User: The target is the DNA-binding transcriptional regulator DicC, and the binder is an antibody Fv, numbered sequentially along each chain.

Target: MKKKDVVKFFGGVVNTAIALGIKHPAVCRWGEIIPEKQAMRIERITHGELRYDPAMYQSSLIKINTQI

Starting antibody: VH: QVQLVQSGAEVKKPGASVKVSCKASGYTFTISFMHWVRQAPGQGLEWMGTIFFETGNTNYAQKFQGRVSMTRDTSTSTVYMELSSLRYEDTAVYYCARLDGPLRKAKSGRPDHRKVYWGQGTLVTVSS VL: QSVLTQPASVSGSPGQSITISCTGTSSVGVDFNYVSWYQQHPGKAPKLMIYEVSKRSSGVSSRFSGSKSGNTASLTISGLQAEDEADYYCFSDSEKDGFVFGGGTKLTVL

A model of the two together, with the target as the first chain:
Amino acid sequence: MKKKDVVKFFGGVVNTAIALGIKHPAVCRWGEIIPEKQAMRIERITHGELRYDPAMYQSSLIKINTQI
Amino acid sequence: QVQLVQSGAEVKKPGASVKVSCKASGYTFTISFMHWVRQAPGQGLEWMGTIFFETGNTNYAQKFQGRVSMTRDTSTSTVYMELSSLRYEDTAVYYCARLDGPLRKAKSGRPDHRKVYWGQGTLVTVSS
Amino acid sequence: QSVLTQPASVSGSPGQSITISCTGTSSVGVDFNYVSWYQQHPGKAPKLMIYEVSKRSSGVSSRFSGSKSGNTASLTISGLQAEDEADYYCFSDSEKDGFVFGGGTKLTVL
């Protein structure tokens, strides 16, 4: 799930943070691909309008290297 | 047709609380934000806070933190703003508004819900 | 004081162009890409004119345009008309307070 698609869907970083119940700086620190846990939550709260794709979070190199 | 209808004007004494309602109709409220904005007589617009309807999560302007509470009732499509410990400077028109909100991609890929809607405003007067 | 600074007033003659500025500090919005402009006539609720910096709202005249440069957003009104006389507010994300309105600009058409 791409950060730009999420932020555009909710209408900004502040709205995205409100929707997830997290702080604004946490959304700002996201890379191009958002944390997997947040992608799953976004699919649930958007009723599938934004879809969690497990394939975007699987890597032959390191599965969790971007989750910090 | 989208409408935001607010509760009527109120007169309160200093130290009291006021609760303003905003009933929404004509759109789906599950994935939407409602803002509360006030305007004192002869003054500019002031953002008070935002509630996400789906979850009830809120974000309040720091000026109002500790005095404001925003809630929603999903069964009536209504949001509420409560301001406590009222002071004379809280005399204002209070608006609920669906501002420049989230883009919702329909299955057709067309953006929707970019329209802005304001309630009619609720005058709250704080006087002794 | 607002973290979004607007001139208190601007004026112009019918047919002229005017620009209203909205300048933020470094603490205003991460990318300043969600700036909106609202028009408010006396006794009325505000009306959205411009969203996402430069996009006109539905039914808004092409005489209204928006832009940004650095930390300054601008609303330009060309071909001034008497009905353009109103208060104008910019609105953006703020890292401190979620969202923020500018202090407002009173436009007078002489």
């Amino acid at each position: 799930m791409k950060k730009k698609d999420v932020v555009k869907f909710f209408g900004g970083v502040v709205n995205t943070a409100i929707a997830l119940g997290i702080k604004h700086p946490a959304v700002c620190r996201w890379g191009e691909i958002i944390p997997e846990k947040q992608a799953m939550r976004i699919e649930r709260i958007t009723h599938g309008e934004l879809r969690y794709d497990p394939a975007m979070y699987q890597s032959s190199l390191i599965k969790i290297n971007t989750q910090i | 047709q989208v409408q935001l209808v607010q509760s009527g004007a109120e007169v309160k004494k200093p130290g009291a609380s006021v609760k303003v309602s905003c009933k929404a109709s004509g759109y789906t409220f599950t994935i939407s934000f409602m803002h509360w904005v006030r305007q004192a007589p002869g003054q500019g617009l002031e953002w008070m806070g935002t509630i996400f309807f789906e979850t009830g999560n809120t974000n309040y302007a720091q000026k109002f933190q500790g005095r404001v509470s925003m809630t929603r009732d999903t069964s009536t499509s209504t949001v509420y703003m409560e301001l406590s410990s009222l002071r004379y400077e809280d005399t204002a028109v209070y608006y609920c508004a669906r501002l420049d909100g989230p883009l919702r991609k329909a299955k057709s890929g067309r953006p929707d819900h970019r329209k802005v809607y304001w309630g009619q405003g609720t005058l709250v007067t704080v006087s002794s | 004081q607002s973290v979004l600074t607007q001139p208190a007033s601007v004026s112009g003659s019918p047919g002229q162009s005017i620009t209203i500025s909205c300048t933020g500090t470094s603490s205003v919005g991460v990318d300043f890409n969600y700036v909106s402009w609202y028009q408010q006539h006396p006794g009325k609720a505000p009306k959205l004119m411009i969203y996402e910096v430069s996009k006109r709202s539905s039914g808004v005249s092409s005489r209204f345009s928006g832009s940004k440069s650095g930390n300054t957003a601008s609303l330009t009104i060309s071909g001034l008309q008497a009905e353009d006389e109103a208060d104008y507010y910019c609105f953006s994300d703020s890292e401190k307070d979620g969202f923020v309105f500018g202090g407002g600009t009173k436009l007078t058409v002489l």

Where is the site?

Reply: It is mostly helical, taking in target residues K8, F9, F10, V14, N15, I18, A19 and I45, plus loop residues such as G11, H47 and E49. Every structure here, and every gain, loss or tie, is estimated by computation rather than measured. Each candidate is compared with the incumbent, the best design so far.

User: What happens with heavy-chain S to Y at position 32 and light-chain E to D at position 95?

Reply: The candidate ranks higher and becomes the incumbent. Neither residue at 32 keeps contact with DicC, and the shorter D95 only grazes target H24, which E95 rests against. Heavy-chain L103 gains target F10, but the contacts don't clearly explain the improvement.

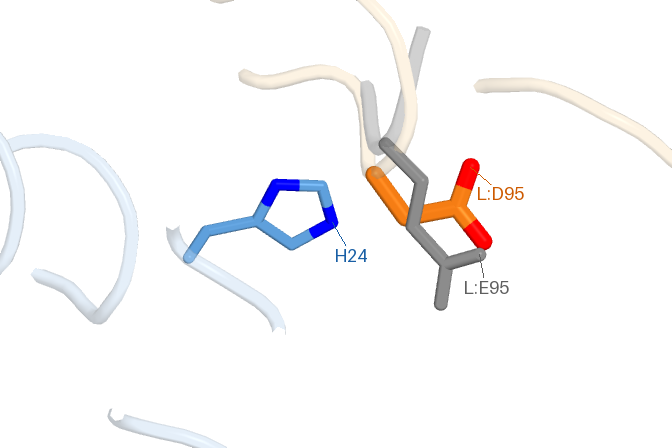
Light-chain E to D at position 95 near target H24, with the old side chain gray, the new one orange and target residues blue. Here and below, any dashes link polar atoms that lie close in one sampled model; some don't hold up in repeat predictions, and the text doesn't count them.

User: And heavy-chain F to M at position 52 with N to T at position 57?

Reply: That ranks far lower. In CDR-H2, methionine keeps target A19 but loses the ring's contact with F10. Threonine loses asparagine's hydrogen bonding to the backbone of target I18 and A19. Either loss could contribute.

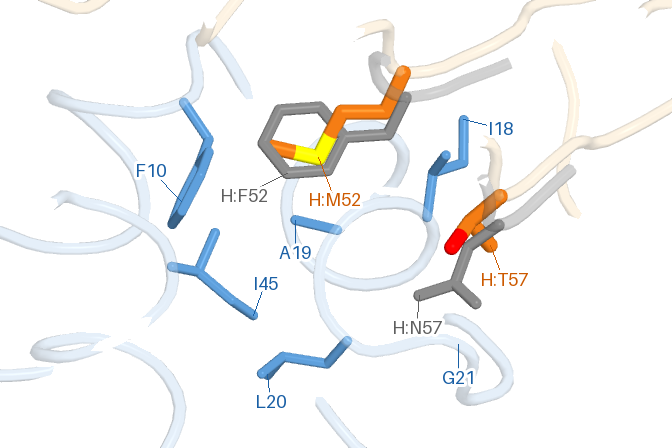
Heavy-chain F to M at 52 and N to T at 57, with target F10, I18, A19 and G21.

User: Heavy-chain P to D at position 111?

Reply: It ranks about level, so the incumbent stays. Neither side chain at this CDR-H3 position engages DicC consistently.

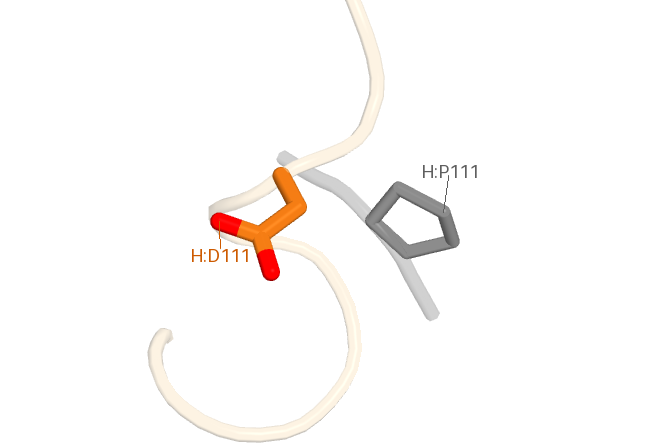
Heavy-chain P to D at 111, old binder overlaid on the new pose, with no target residue near enough to draw.

User: What about heavy-chain L to T at position 103 and light-chain F to W at position 99?

Reply: Together they rank far lower. Threonine keeps target F10 but loses F9. Tryptophan reaches beyond target V14 to G11 and G12 and hydrogen-bonds to N15. However, the pose shifts, and heavy-chain I31 loses target T46 and H47. The larger ring may pry the partners out of alignment.

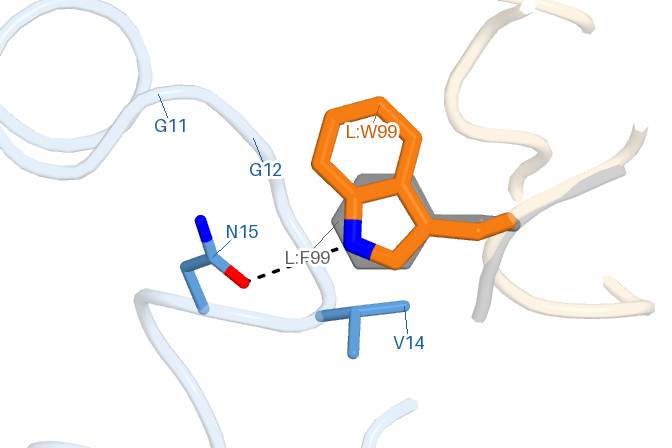
Light-chain F to W at 99, old binder overlaid on the new pose, with target G11, G12, V14 and N15.

User: Heavy-chain N to A at position 57?

Reply: This ranks lower. Alanine merely brushes target I18, giving up the G21 contact and the bonding to the I18 and A19 backbone. As a lone mutation, it suggests that asparagine's amide matters here.

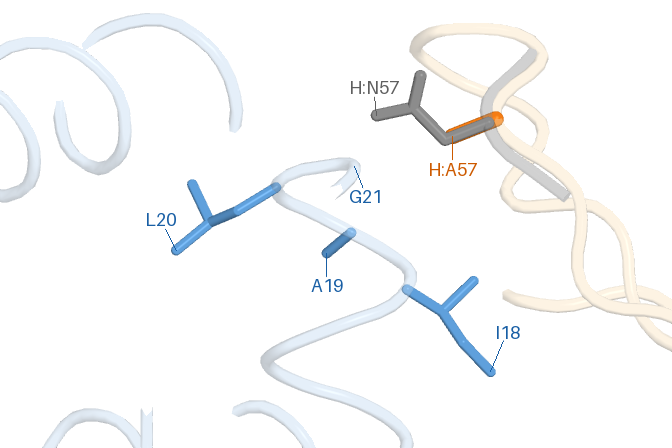
Heavy-chain N to A at 57, with target I18, A19, L20 and G21.

User: Heavy-chain F to T at position 33 with L to V at position 103?

Reply: The pair ranks far lower, and the complex cannot be modelled reliably. In the incumbent, F33 of CDR-H1 lies against target F10, N15, I18 and A19, while L103 meets F9 and F10. Shrinking both plausibly removes too much hydrophobic surface.

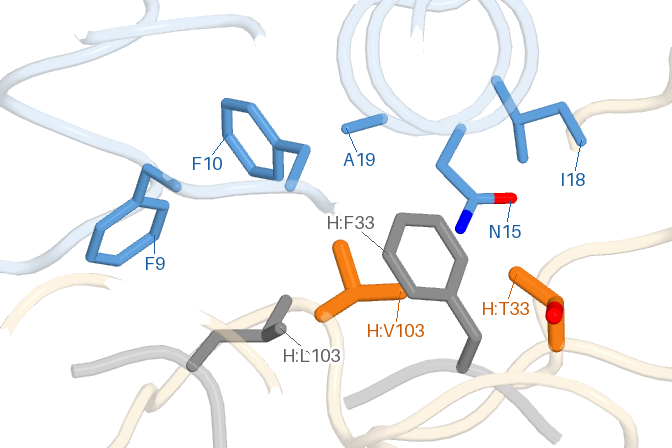
Heavy-chain F to T at 33 and L to V at 103, with target F9, F10, N15, I18 and A19.

User: How about heavy-chain F to L at position 33 and N to I at position 59?

Reply: They rank far lower. Leucine retains only target I18, which position 59 touches before and after. New hydrogen bonds form from the light chain, but heavy-chain I31 loses target T46 and H47, and E54 loses its bond to H47.

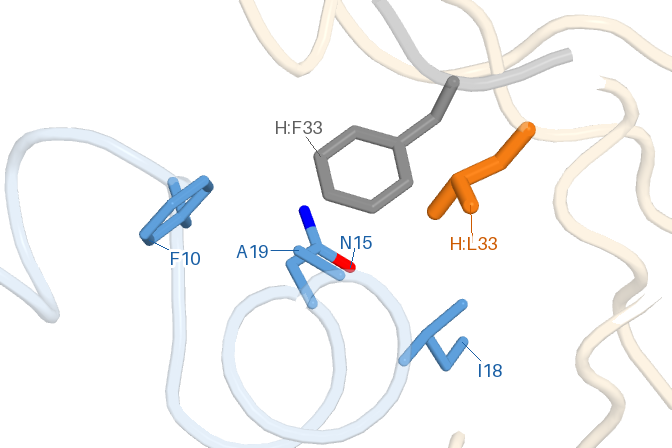
Heavy-chain F to L at 33, with target F10, N15, I18 and A19.

User: Heavy-chain E to A at position 54 and light-chain D to L at position 95?

Reply: This candidate ranks lower. Leucine gains packing with target V13, H24 and C28, plus a backbone hydrogen bond to H24. Alanine, though, gives up glutamate's contact with target I45 and its hydrogen bond to H47, a loss that may outweigh those gains.

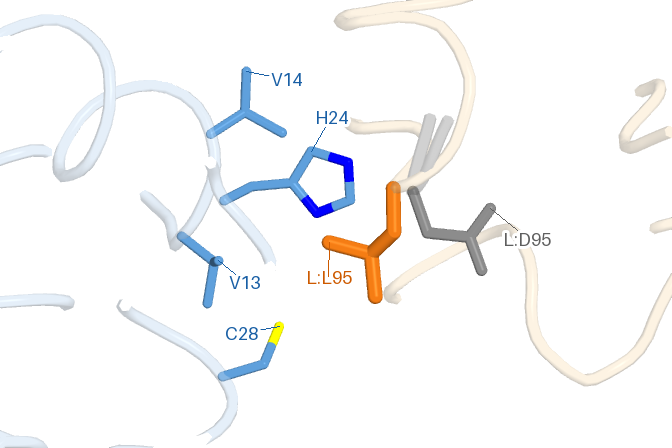
Light-chain D to L at 95, with target V13, V14, H24 and C28.

User: And heavy-chain F to L at position 33 alone?

Reply: It ranks lower, though less so than when paired with I59. Leucine keeps target N15 and I18 but loses F10 and A19, and heavy-chain L103 slips off target F9 and F10. Hydrophobicity alone seems insufficient without the ring's reach.

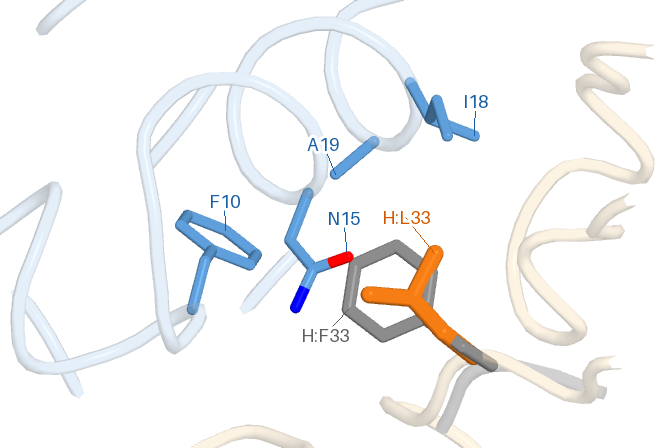
Heavy-chain F to L at 33, with target F10, N15, I18 and A19.

User: Heavy-chain E to Y at position 54 with N to Y at position 59?

Reply: The result ranks far lower. Y54 keeps target I45 but loses H47, and Y59 still meets I18. Light-chain Y34 also loses target G11 and G12. The missing H47 bond is again a suspect, though neither mutation is isolated.

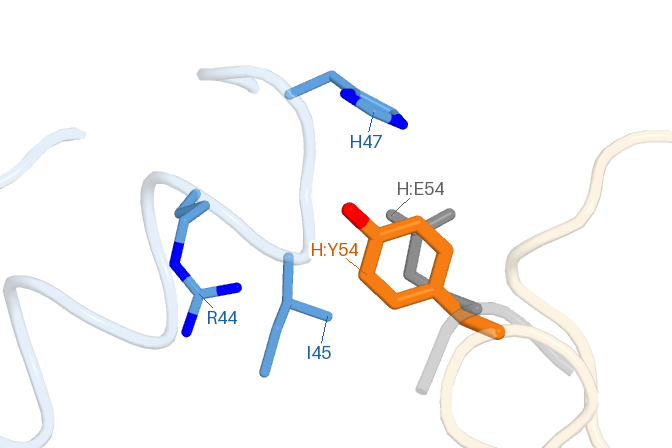
Heavy-chain E to Y at 54, with target R44, I45 and H47.

User: Heavy-chain F to H at position 33 and D to L at position 100?

Reply: These rank lower. Histidine keeps much of phenylalanine's packing and hydrogen-bonds to the target N15 backbone, but loses A19. Leucine cannot reproduce D100's hydrogen bond to N15, so a weaker fit or a lost polar partner could be responsible.

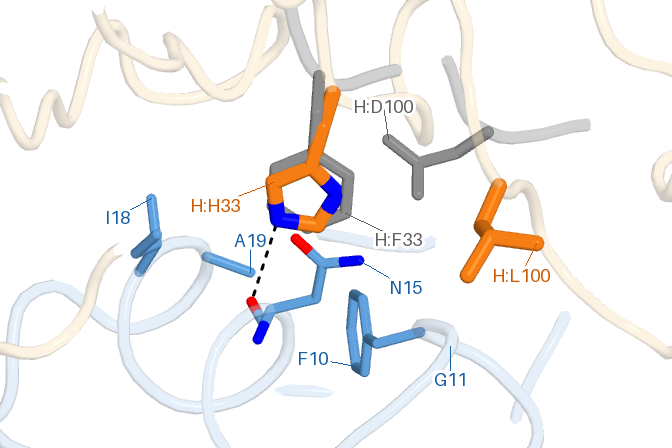
Heavy-chain F to H at 33 and D to L at 100, with target F10, G11, N15, I18 and A19.

User: Heavy-chain N to H at position 59?

Reply: The ranking is essentially unchanged, and the incumbent remains. Both residues sit against target I18, so histidine seems to do the same job.

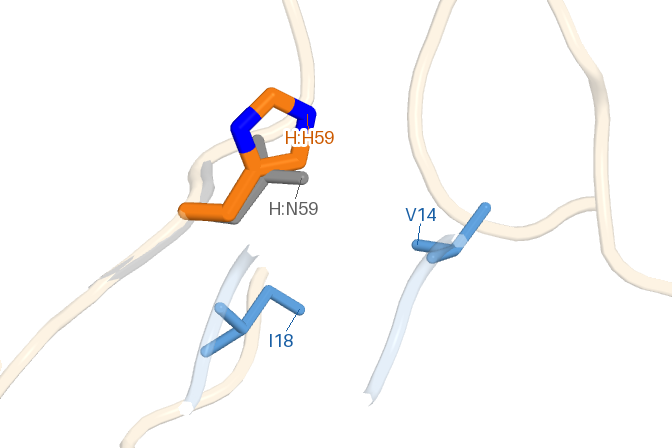
Heavy-chain N to H at 59, with target V14 and I18.

User: Heavy-chain F to N at position 33 and light-chain D to N at position 95?

Reply: That combination ranks far lower, with no dependable binding position predicted. D95 only skims target H24 in the incumbent, so replacing F33's broad ring with a small polar group is the likelier cause.

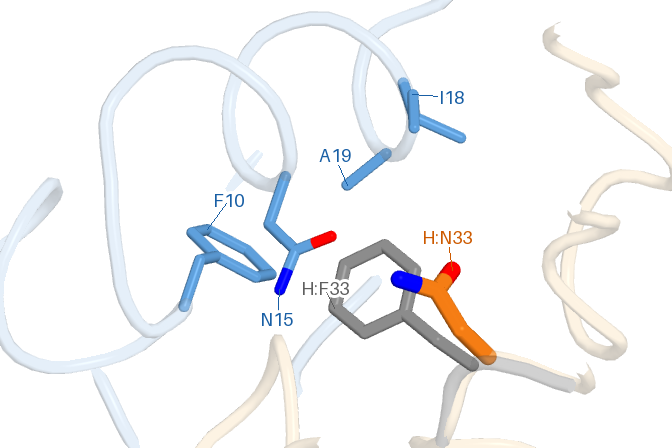
Heavy-chain F to N at 33, overlaid on the earlier pose, with target F10, N15, I18 and A19.

User: Heavy-chain L to Q at position 99 and light-chain F to H at position 99?

Reply: This pair ranks higher and is the new incumbent. Glutamine hydrogen-bonds to target N15, where leucine has no lasting contact. Histidine keeps phenylalanine's contact with target V14 and also bonds to N15, whose amide can both donate and accept hydrogen bonds.

Nearby, heavy-chain D100 releases N15 and L103 leaves F9 and F10, while I31 and P102 gain F9 and R114 bonds to the target K8 backbone. Better pairing of N15 may explain the gain, but the credit cannot be divided.

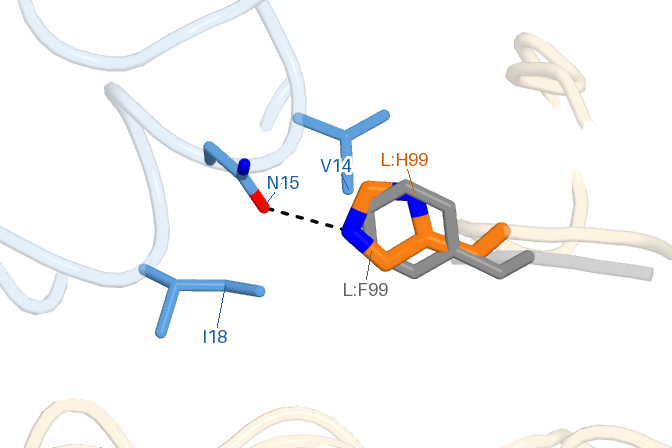
Light-chain F to H at 99, with target V14, N15 and I18.

User: Heavy-chain P to L at position 102?

Reply: It ranks higher and takes over as incumbent. Proline touches target F9, whereas leucine covers both K8 and F9 and forms a backbone-to-backbone hydrogen bond with F9. Leucine has the backbone NH that proline lacks, which may enable this bond. Heavy-chain L103 also gains target E49.

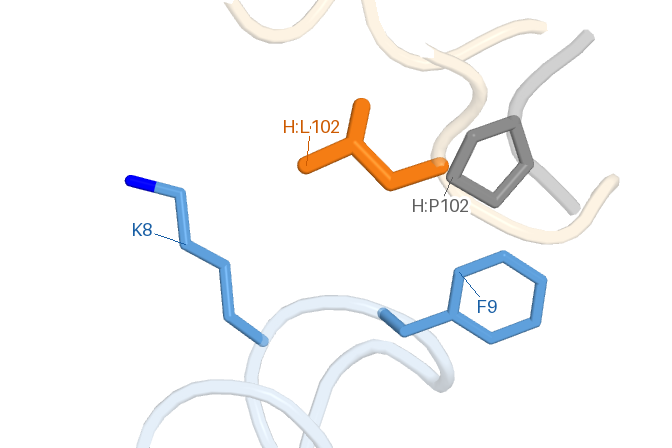
Heavy-chain P to L at 102, with target K8 and F9.

User: Heavy-chain Q to S at position 99 with L to I at position 103?

Reply: The candidate ranks lower. Serine, probably too short, loses the hydrogen bond to target N15, and isoleucine hardly reaches E49. Heavy-chain T55 also loses target I45.

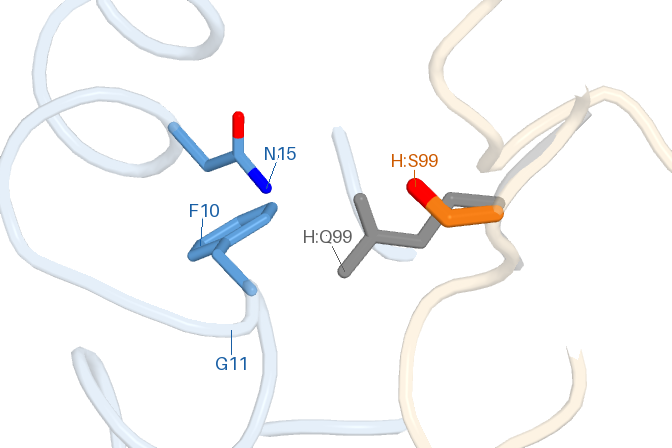
Heavy-chain Q to S at 99, with target F10, G11 and N15.

User: Which design is best overall, and what does DicC want from a binder?

Reply: The best carries heavy-chain Y32, Q99 and L102 with light-chain D95 and H99. It ranks far higher than the start, with a confidently predicted interface.

Final antibody: VH: QVQLVQSGAEVKKPGASVKVSCKASGYTFTIYFMHWVRQAPGQGLEWMGTIFFETGNTNYAQKFQGRVSMTRDTSTSTVYMELSSLRYEDTAVYYCARQDGLLRKAKSGRPDHRKVYWGQGTLVTVSS VL: QSVLTQPASVSGSPGQSITISCTGTSSVGVDFNYVSWYQQHPGKAPKLMIYEVSKRSSGVSSRFSGSKSGNTASLTISGLQAEDEADYYCFSDSDKDGHVFGGGTKLTVL

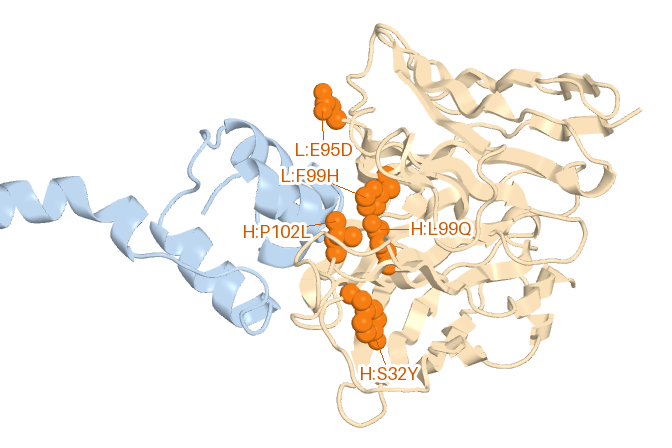
The final complex, target pale blue and binder pale orange, with side chains that differ from the start as orange spheres.

The predictions favor phenylalanine at heavy-chain 33, spanning target F10, N15, I18 and A19, with F52 alongside. They favor polar partners around that core: heavy-chain N57 for the I18 and A19 backbone, heavy-chain E54 for H47, and heavy-chain Q99 with light-chain H99 for N15. Leucine at heavy-chain 102 suits target K8 and F9, while heavy-chain 59 tolerates histidine and 111 tolerates aspartate.

They disfavor smaller side chains at heavy-chain 33 and 57. Replacing heavy-chain F52, E54 or L103, or putting tryptophan at light-chain 99, also looks risky, although that evidence comes only from paired mutations.